Designing a nanobody against aspartate 1-decarboxylase

The target, aspartate 1-decarboxylase: MLMNMLRSLLKSKIHRATVTGGDVNYIGSITIDKKLMDLVDLWSGEEVLVVDNTNGERLVTYAIEGEENSGVIFMNGAAAHKIKKGDSITIIAFAQSETRIKSKVILVGKDNKFVNFLGE

The starting nanobody, numbered sequentially rather than by an antibody scheme: EVQLVESGGGLVQPGGSLRLSCAASGYNSRDYTMGWYRQAPGKGREFVAAIIGYDYIIYADSVKGRFTISRDNSKNTVYLQMNSLRAEDTAVYYCAARRIRPNGERYWGQGTQVTVSS

Predicted complex (target, then binder):
């Protein structure tokens, strides 16, 4: 009997984004420039792991759409206590799959503009 | 339902100024991102400026230092002050609102024409 193993695999990654702001008074989420979400196949409402490269914090939340080409990366709710404006972060989403998948990984630069795809 | 009505467009010479207004109803400033987009003939709609919630403001690089977005909550009105206008700023300007939630609804105004020419 062969058993299929459902694995949690890297699907989407936005590498080294800069947090543009935050407000603890909003419902917990991360607002992400829709252009960046589209580049990495990240959907509104999708669960993300956020890793703060500046302070070492990490947390799980979900993505919501920000204005396209605005460069917005905005921490809503409790996440804003841990991850602050100006911090460098990496935003990661996983998919459940029985087979290997091709991830979409991007590097962003100044003002969170797309730089290039990475081969991760 | 959110309703948005732009005004204040017109013809202006290069280097001039205009102030656009967006009167909003059915909206509260905490729950929405309010913004301005523009569309020149034959081009896609491009981001200009936005206010997220109460007070976080973002500008496109092409307008930084020349345009100022602001809001008067007592009048439910968002403004775009456009200074040092250039021919490249000629476009239809749209006010937009997007609810801050997953798959949040996006609402658009009718647009107002800004023409910068001699």

All structures here are computed, and every effect on binding is a prediction drawn from the modelled interface, not a measurement.

What happens with N103D + G104L + R106H in the binder's CDR3 loop? The backbone of N103 hydrogen-bonds to target S44, G104 grazes target E65, and R106 forms a salt bridge with target E67.

Result: The design ranks worse and cannot be placed reliably on the target. Losing a positive charge and adding a negative one near glutamates may hurt, but no single mutation can be blamed. The starting nanobody remains the parent sequence, on which the next design is built.

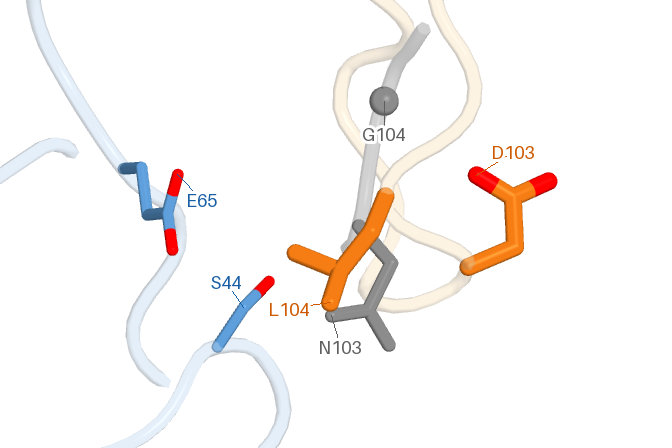
G104L and N103D near target S44 and E65, with old side chains gray, new ones orange and target residues blue. Here and below, any dashes link polar atoms that lie close in one sampled model; a bond that most other predictions lack is treated as absent in the text.

How does I100M fare, where a CDR3 isoleucine rests against target Y26?

Result: It ranks better and becomes the parent sequence. Methionine keeps the Y26 contact, and binder R98 gains packing on target E65, though binder R30 loses its backbone hydrogen bond to Y26. A flexible, unbranched side chain may settle more easily against the aromatic ring.

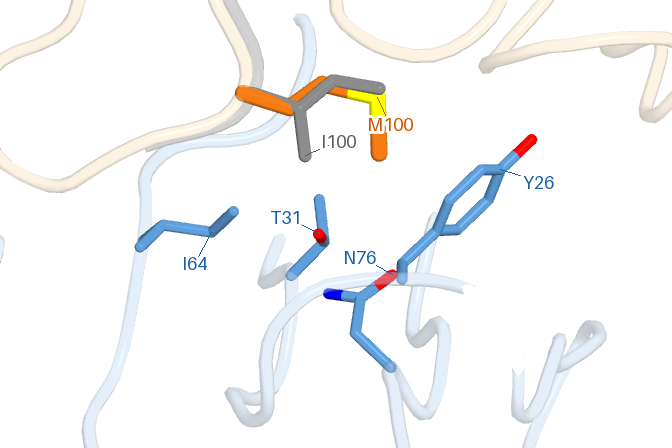
I100M with target Y26, T31, I64 and N76.

What about M34I, at a CDR1 position with no lasting contact with the target?

Result: The design ranks about the same, so the mutation is not kept. Isoleucine makes no steady contact either. Elsewhere, binder I58 gains target E67 while binder M100 loses target Y26.

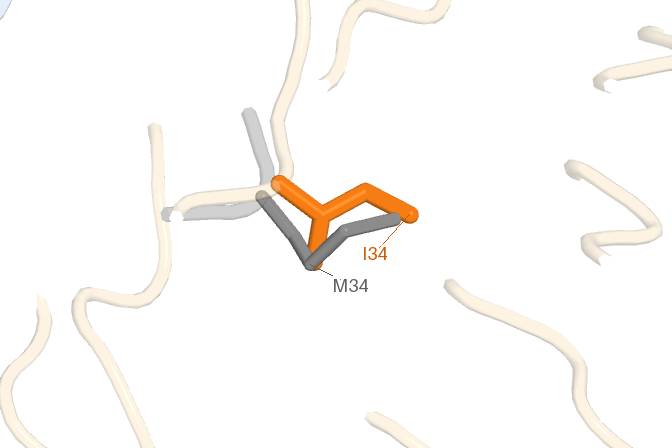
M34I, with no target residue close enough to draw.

In CDR2, I52 leans on target V72. What does I52M do?

Result: This design ranks better and is carried forward. Methionine packs against target T31 and F74 instead, while binder Y56 loses touch with target G21. The longer side chain probably helps by reaching the hydrophobic ring of F74.

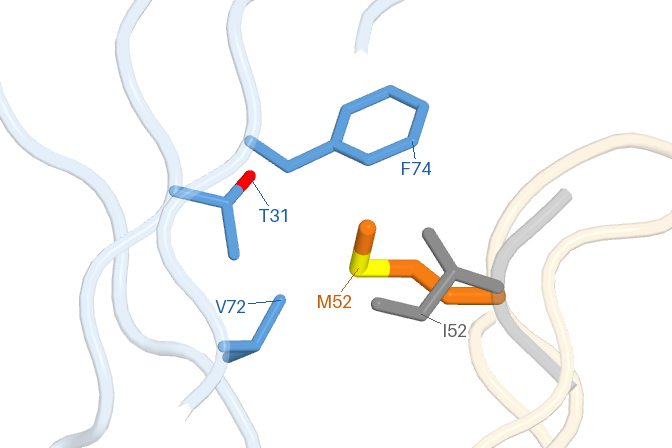
I52M with target T31, V72 and F74.

T33, in CDR1, sits against target E67. How does T33L compare?

Result: It ranks far worse. Leucine finds no steady partner, binder F47 loses target S70, and binder Y54 and Y56 lose hydrogen bonds to target Y26 and the T20 backbone. Fresh contacts from binder G53 and M100 do not compensate. A larger, purely nonpolar group beside the glutamate seems to shift the interface.

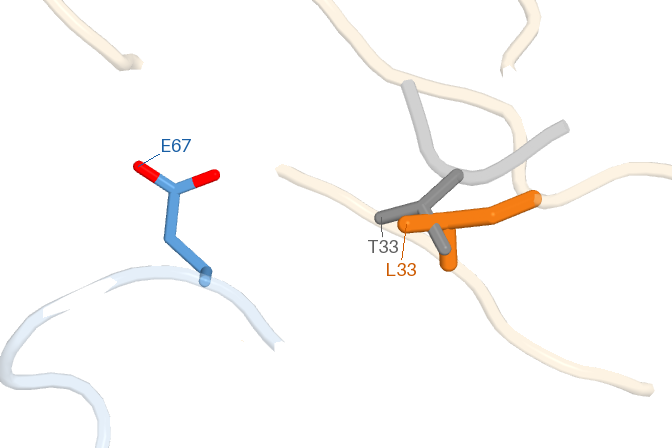
T33L beside target E67.

P102, in CDR3, nestles against target G45, Y62 and I64. What follows from P102S?

Result: The design ranks far worse, with no dependable binding pose. Proline offers a nonpolar ring and restrains the backbone, and serine likely gives up both benefits.

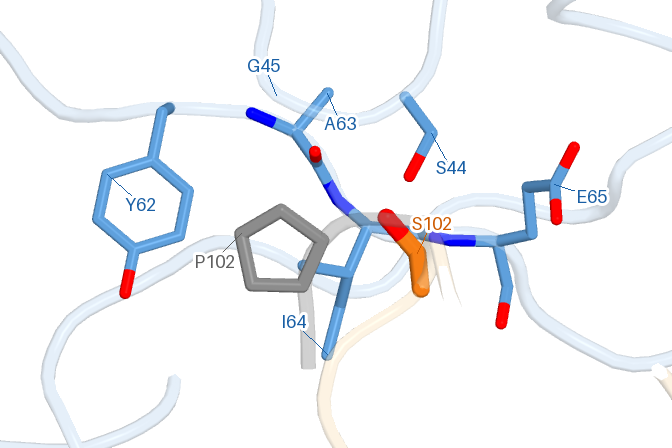
P102S, laid onto the parent's pose, with target S44, G45, Y62, A63, I64 and E65.

And P102R, which sets a long, charged side chain against the same target G45, Y62 and I64?

Result: This too ranks far worse, and its placement is uncertain. Since a small and a large polar residue both fare badly, the patch probably favors proline's compact, rigid shape.

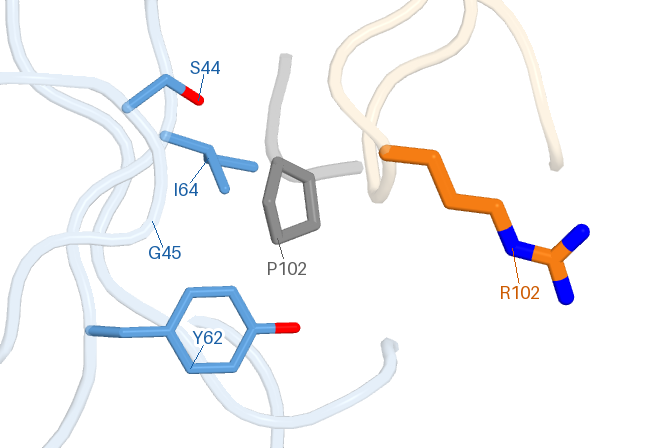
P102R with target S44, G45, Y62 and I64.

R98, in CDR3, lies along target E65 and forms salt bridges with both it and E67. What is the effect of R98E?

Result: Reversing the charge ranks far worse and leaves no convincing pose. A glutamate facing the target's glutamates presumably turns attraction into repulsion.

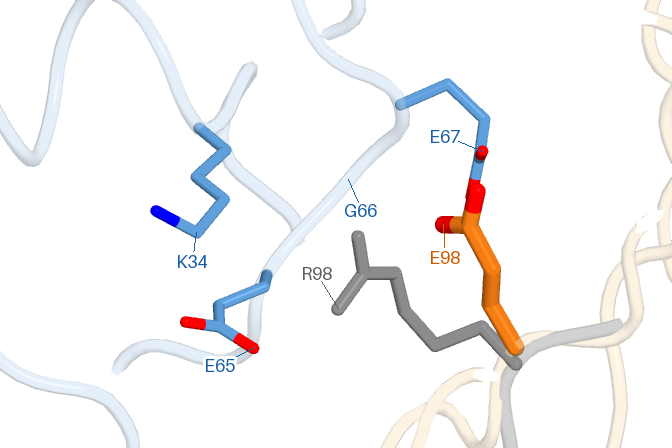
R98E, laid onto the parent's pose, with target K34, E65, G66 and E67.

Y56, in CDR2, hydrogen-bonds to the side chain and backbone of target T20 and packs against T20 and F74. Where does Y56R rank?

Result: Far worse than the parent sequence. Arginine still touches F74, but exchanges the T20 contacts for a hydrogen bond to the backbone of target G22. A charged group may be a poor fit at the edge of this hydrophobic surface.

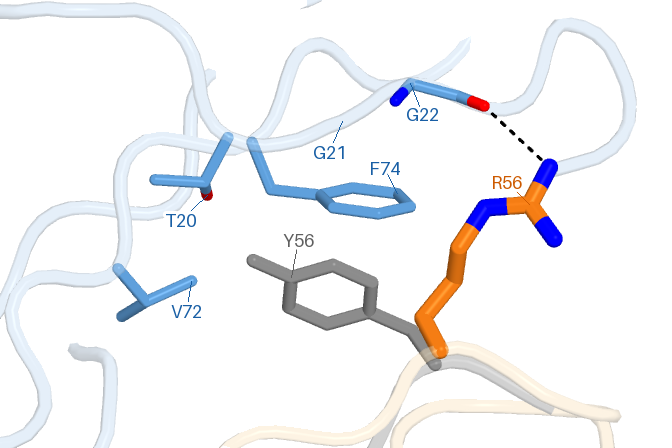
Y56R with target T20, G21, G22, V72 and F74.

R101, in CDR3, only brushes target S44 and I64. What comes of R101W?

Result: The design ranks far worse, even though tryptophan packs against target G45, Y62 and I64 and binder N103 gains hydrogen bonds. Meanwhile, binder R98 loses its salt bridge to target E67, M100 loses target Y26, and P102 loses target G45. The bulky ring appears to crowd proline's patch and displace the loop, so added contacts can come at the expense of better ones.

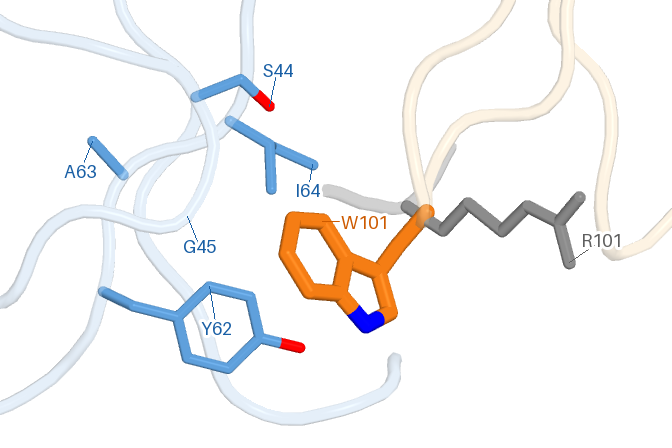
R101W with target S44, G45, Y62, A63 and I64.

N103 bonds to target S44 through its backbone. What happens when N103A trims its side chain?

Result: It ranks far worse, and no pose can be trusted. The contacts do not explain this, since alanine has the same backbone groups. Asparagine may help shape the CDR3 turn.

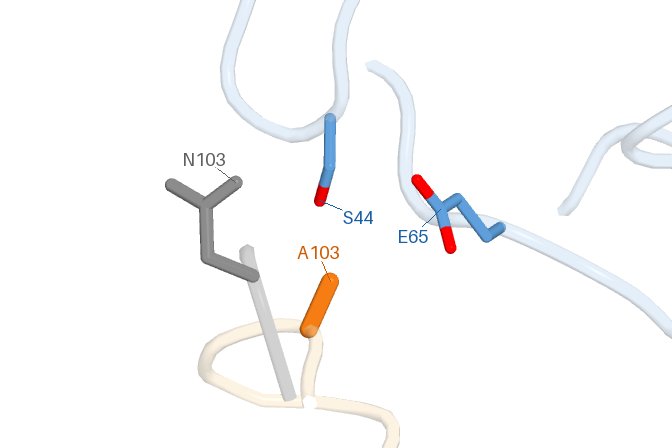
N103A with target S44 and E65.

How about N103D alone, at that same contact with target S44?

Result: The design ranks worse, though less severely than the alanine version. Aspartate has no steady partner, and binder R98 loses its bridge to target E67. Binder P102 takes over the backbone bond to S44, and R101 picks up target I27. Aspartate may preserve some of asparagine's shaping role while bringing an unwelcome charge near an acidic surface.

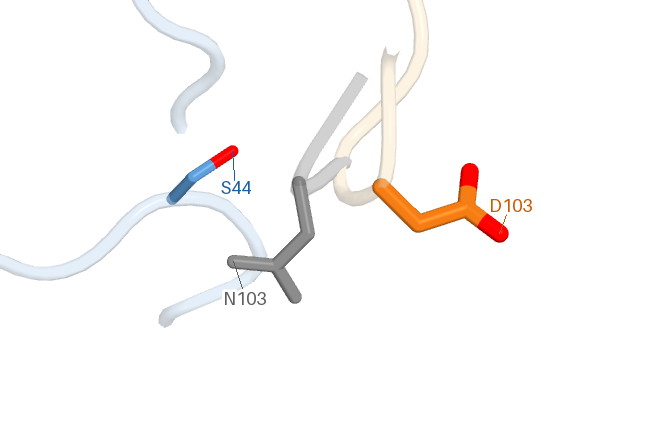
N103D beside target S44.

What does G53L + I58E + R98K bring? In CDR2, G53 skims target Y26 and I58 rests on target S70 and V72, while R98 in CDR3 pairs with target E65 and E67.

Result: Together they rank far worse, with no reliable pose. Leucine could crowd Y26, glutamate could spoil the packing on V72, and lysine could bridge less well than arginine, but these possibilities cannot be separated.

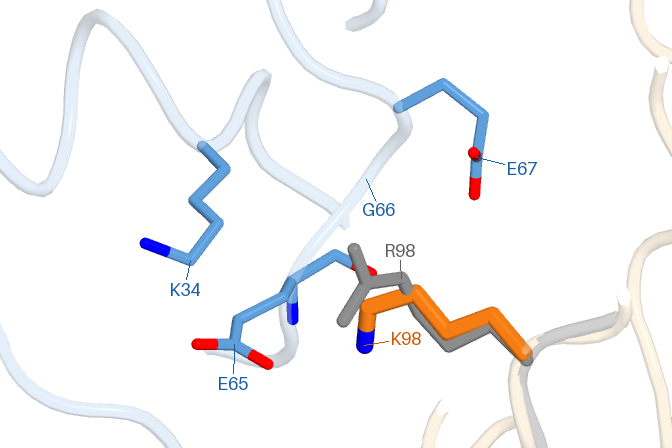
R98K, laid onto the parent's pose, with target K34, E65, G66 and E67.

T33I keeps the branching of the threonine that touches target E67, but removes its hydroxyl. How does it rank?

Result: Far worse, like leucine. Isoleucine makes no steady contact, and binder F47, Y54 and Y56 suffer the same losses, despite gains by M52, G53 and R98. Branching alone is not enough, and the site probably needs something small and partly polar.

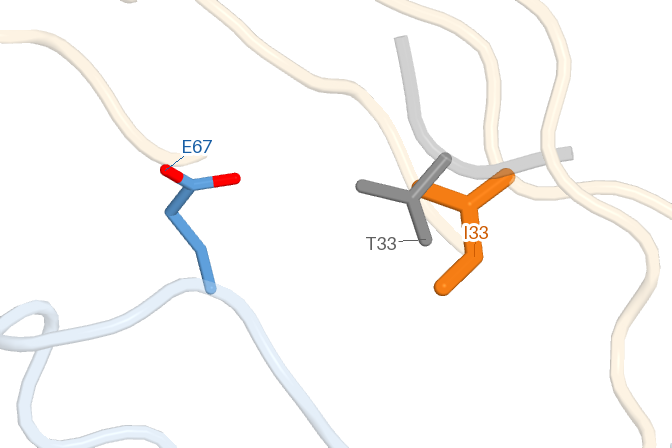
T33I beside target E67.

Y54, in CDR2, engages the target only through a backbone hydrogen bond to Y26. What does Y54N change?

Result: It ranks better and becomes the parent sequence. Asparagine keeps that bond, packs against Y26 and hydrogen-bonds to target D23. Binder R30 and G53 gain hydrogen bonds to the same target loop, while M52 loses target T31. A small amide that can donate a bond to aspartate seems more useful here than a large ring.

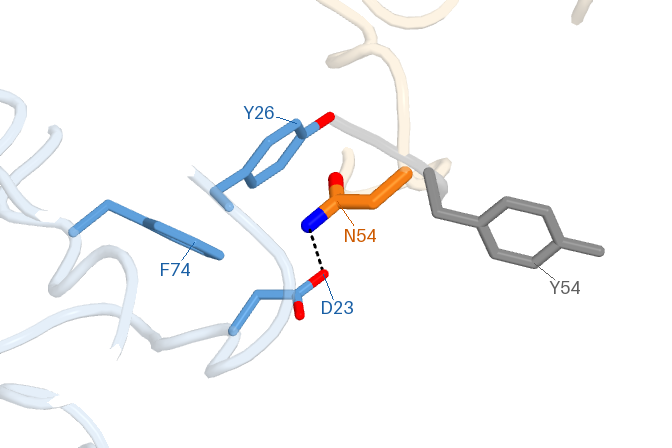
Y54N with target D23, Y26 and F74.

With N54 now bonded to target D23 and Y26, what happens on making N54P?

Result: The design ranks worse. Proline merely packs against D23. Binder R30 loses its hydrogen bond to target N25 and its packing on Y26, and T33 loses target E67, although some packing is added elsewhere. Proline can donate a hydrogen bond from neither backbone nor side chain, which likely accounts for the decline.

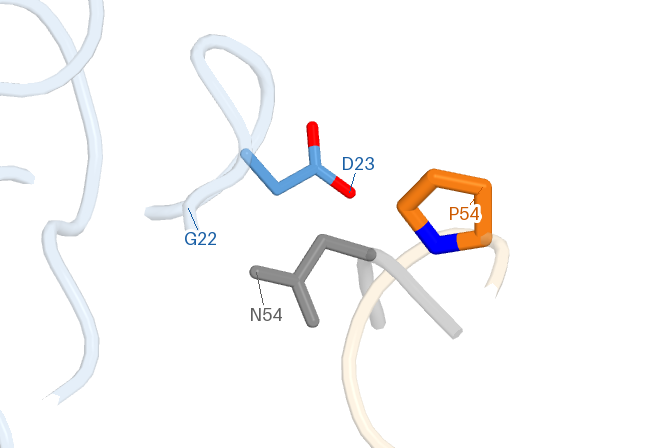
N54P, with the old binder laid onto the new pose, near target G22 and D23.

How does D55G + Y56M + R101A fare? In CDR2, D55 has no steady partner, while Y56 bonds to target T20 and packs on T20 and F74. In CDR3, R101 lightly touches target S44 and I64.

Result: The combination ranks better, and all three mutations are carried forward. Methionine keeps only the F74 contact, while glycine and alanine touch as little as their predecessors. Binder N54 gains F74, R98 gains packing on target E67, and P102 replaces N103 in bonding to S44. Binder G53 loses its bond to target Y26, and P102 loses target G45.

No one mutation can take the credit. Still, the T20 bonds are dispensable in this setting, which suggests that Y56R suffered from more than their loss.

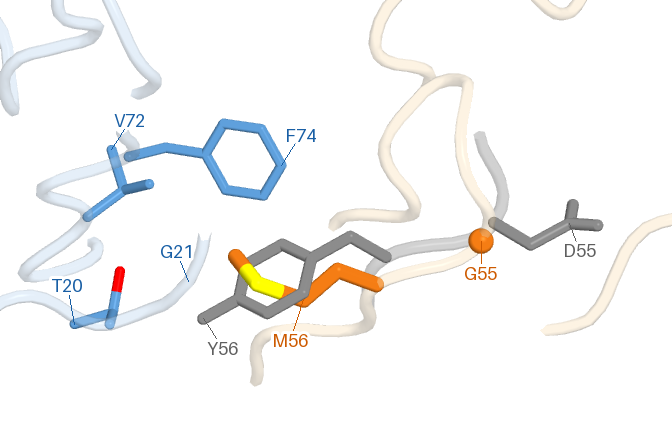
Y56M and D55G with target T20, G21, V72 and F74.

T33S keeps the hydroxyl of the residue packed against target E67 and removes its methyl group. What is the outcome?

Result: It ranks worse, even though serine hydrogen-bonds to E67. Binder Y37 loses a hydrogen bond to target E68, and R98 loses its packing on E67. With leucine and isoleucine also behind, threonine seems to offer the best balance of size and polarity among those tried.

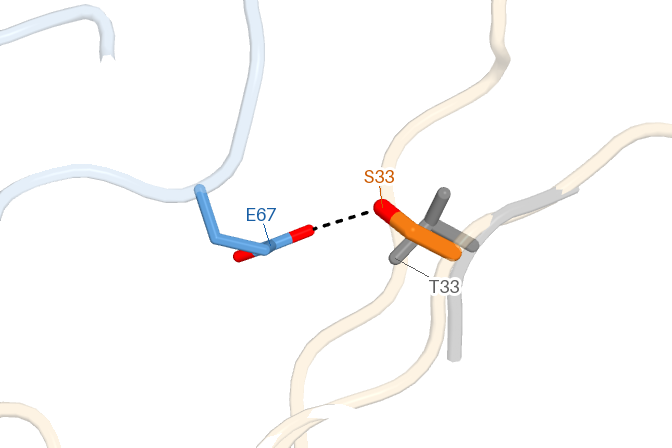
T33S beside target E67.

What about R30N + P102K + R106L? In CDR1, R30 forms a salt bridge with target D23 and both packs on and bonds to Y26. In CDR3, P102 bonds to target S44 and rests on Y62 and I64, while R106 bridges to target E67 and E68.

Result: The design ranks far worse and has no credible pose. The earlier proline replacements make P102K a suspect, but the lost arginines could matter as well.

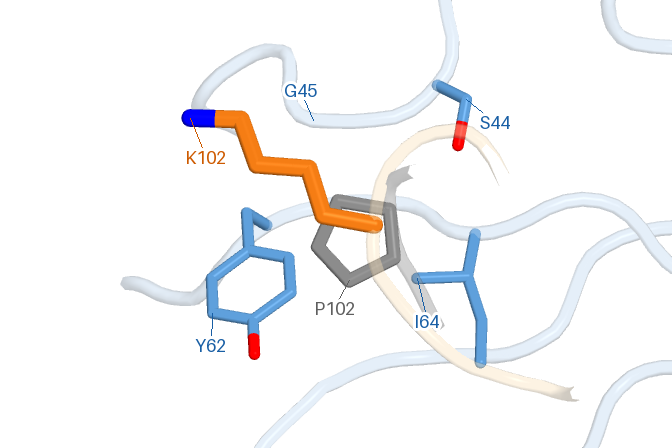
P102K, laid onto the parent's pose, with target S44, G45, Y62 and I64.

The best design overall carries I52M + Y54N + D55G + Y56M + I100M + R101A. It ranks far better than the starting nanobody, and its interface is predicted with confidence.

Its sequence: EVQLVESGGGLVQPGGSLRLSCAASGYNSRDYTMGWYRQAPGKGREFVAAIMGNGMIIYADSVKGRFTISRDNSKNTVYLQMNSLRAEDTAVYYCAARRMAPNGERYWGQGTQVTVSS

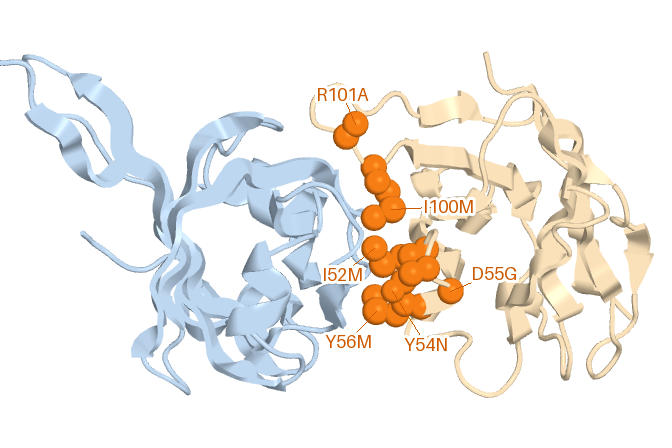
The whole final complex, with the target pale blue, the binder pale orange and side chains that differ from the start as orange spheres.

So what does this target want from a binder? At its acidic stretch of E65, E67 and E68, the predictions favor positive charge, supplied by binder R98 and R106, with the evidence clearest for R98. Binder T33 fits beside them, supported by framework Y37 and F47.

Against target Y26 and F74, the predictions favor flexible hydrophobic side chains: methionine at binder positions 100 and 52, and at 56 as part of a combined change. Binder I58 covers target S70 and V72. Target D23 suits hydrogen-bond donors and positive charge, from binder N54 and R30. The patch at target Y62 and I64 is best served by proline at binder position 102, and asparagine beats both single replacements tried at 103.

On the binder, the predictions argue against acidic residues at 98 or 103, alanine at 103, tryptophan at 101, arginine at 56, proline at 54, polar replacements for P102, and either enlarging or trimming T33. They favor changes that refine the fit while preserving the salt bridges and the shape of CDR3.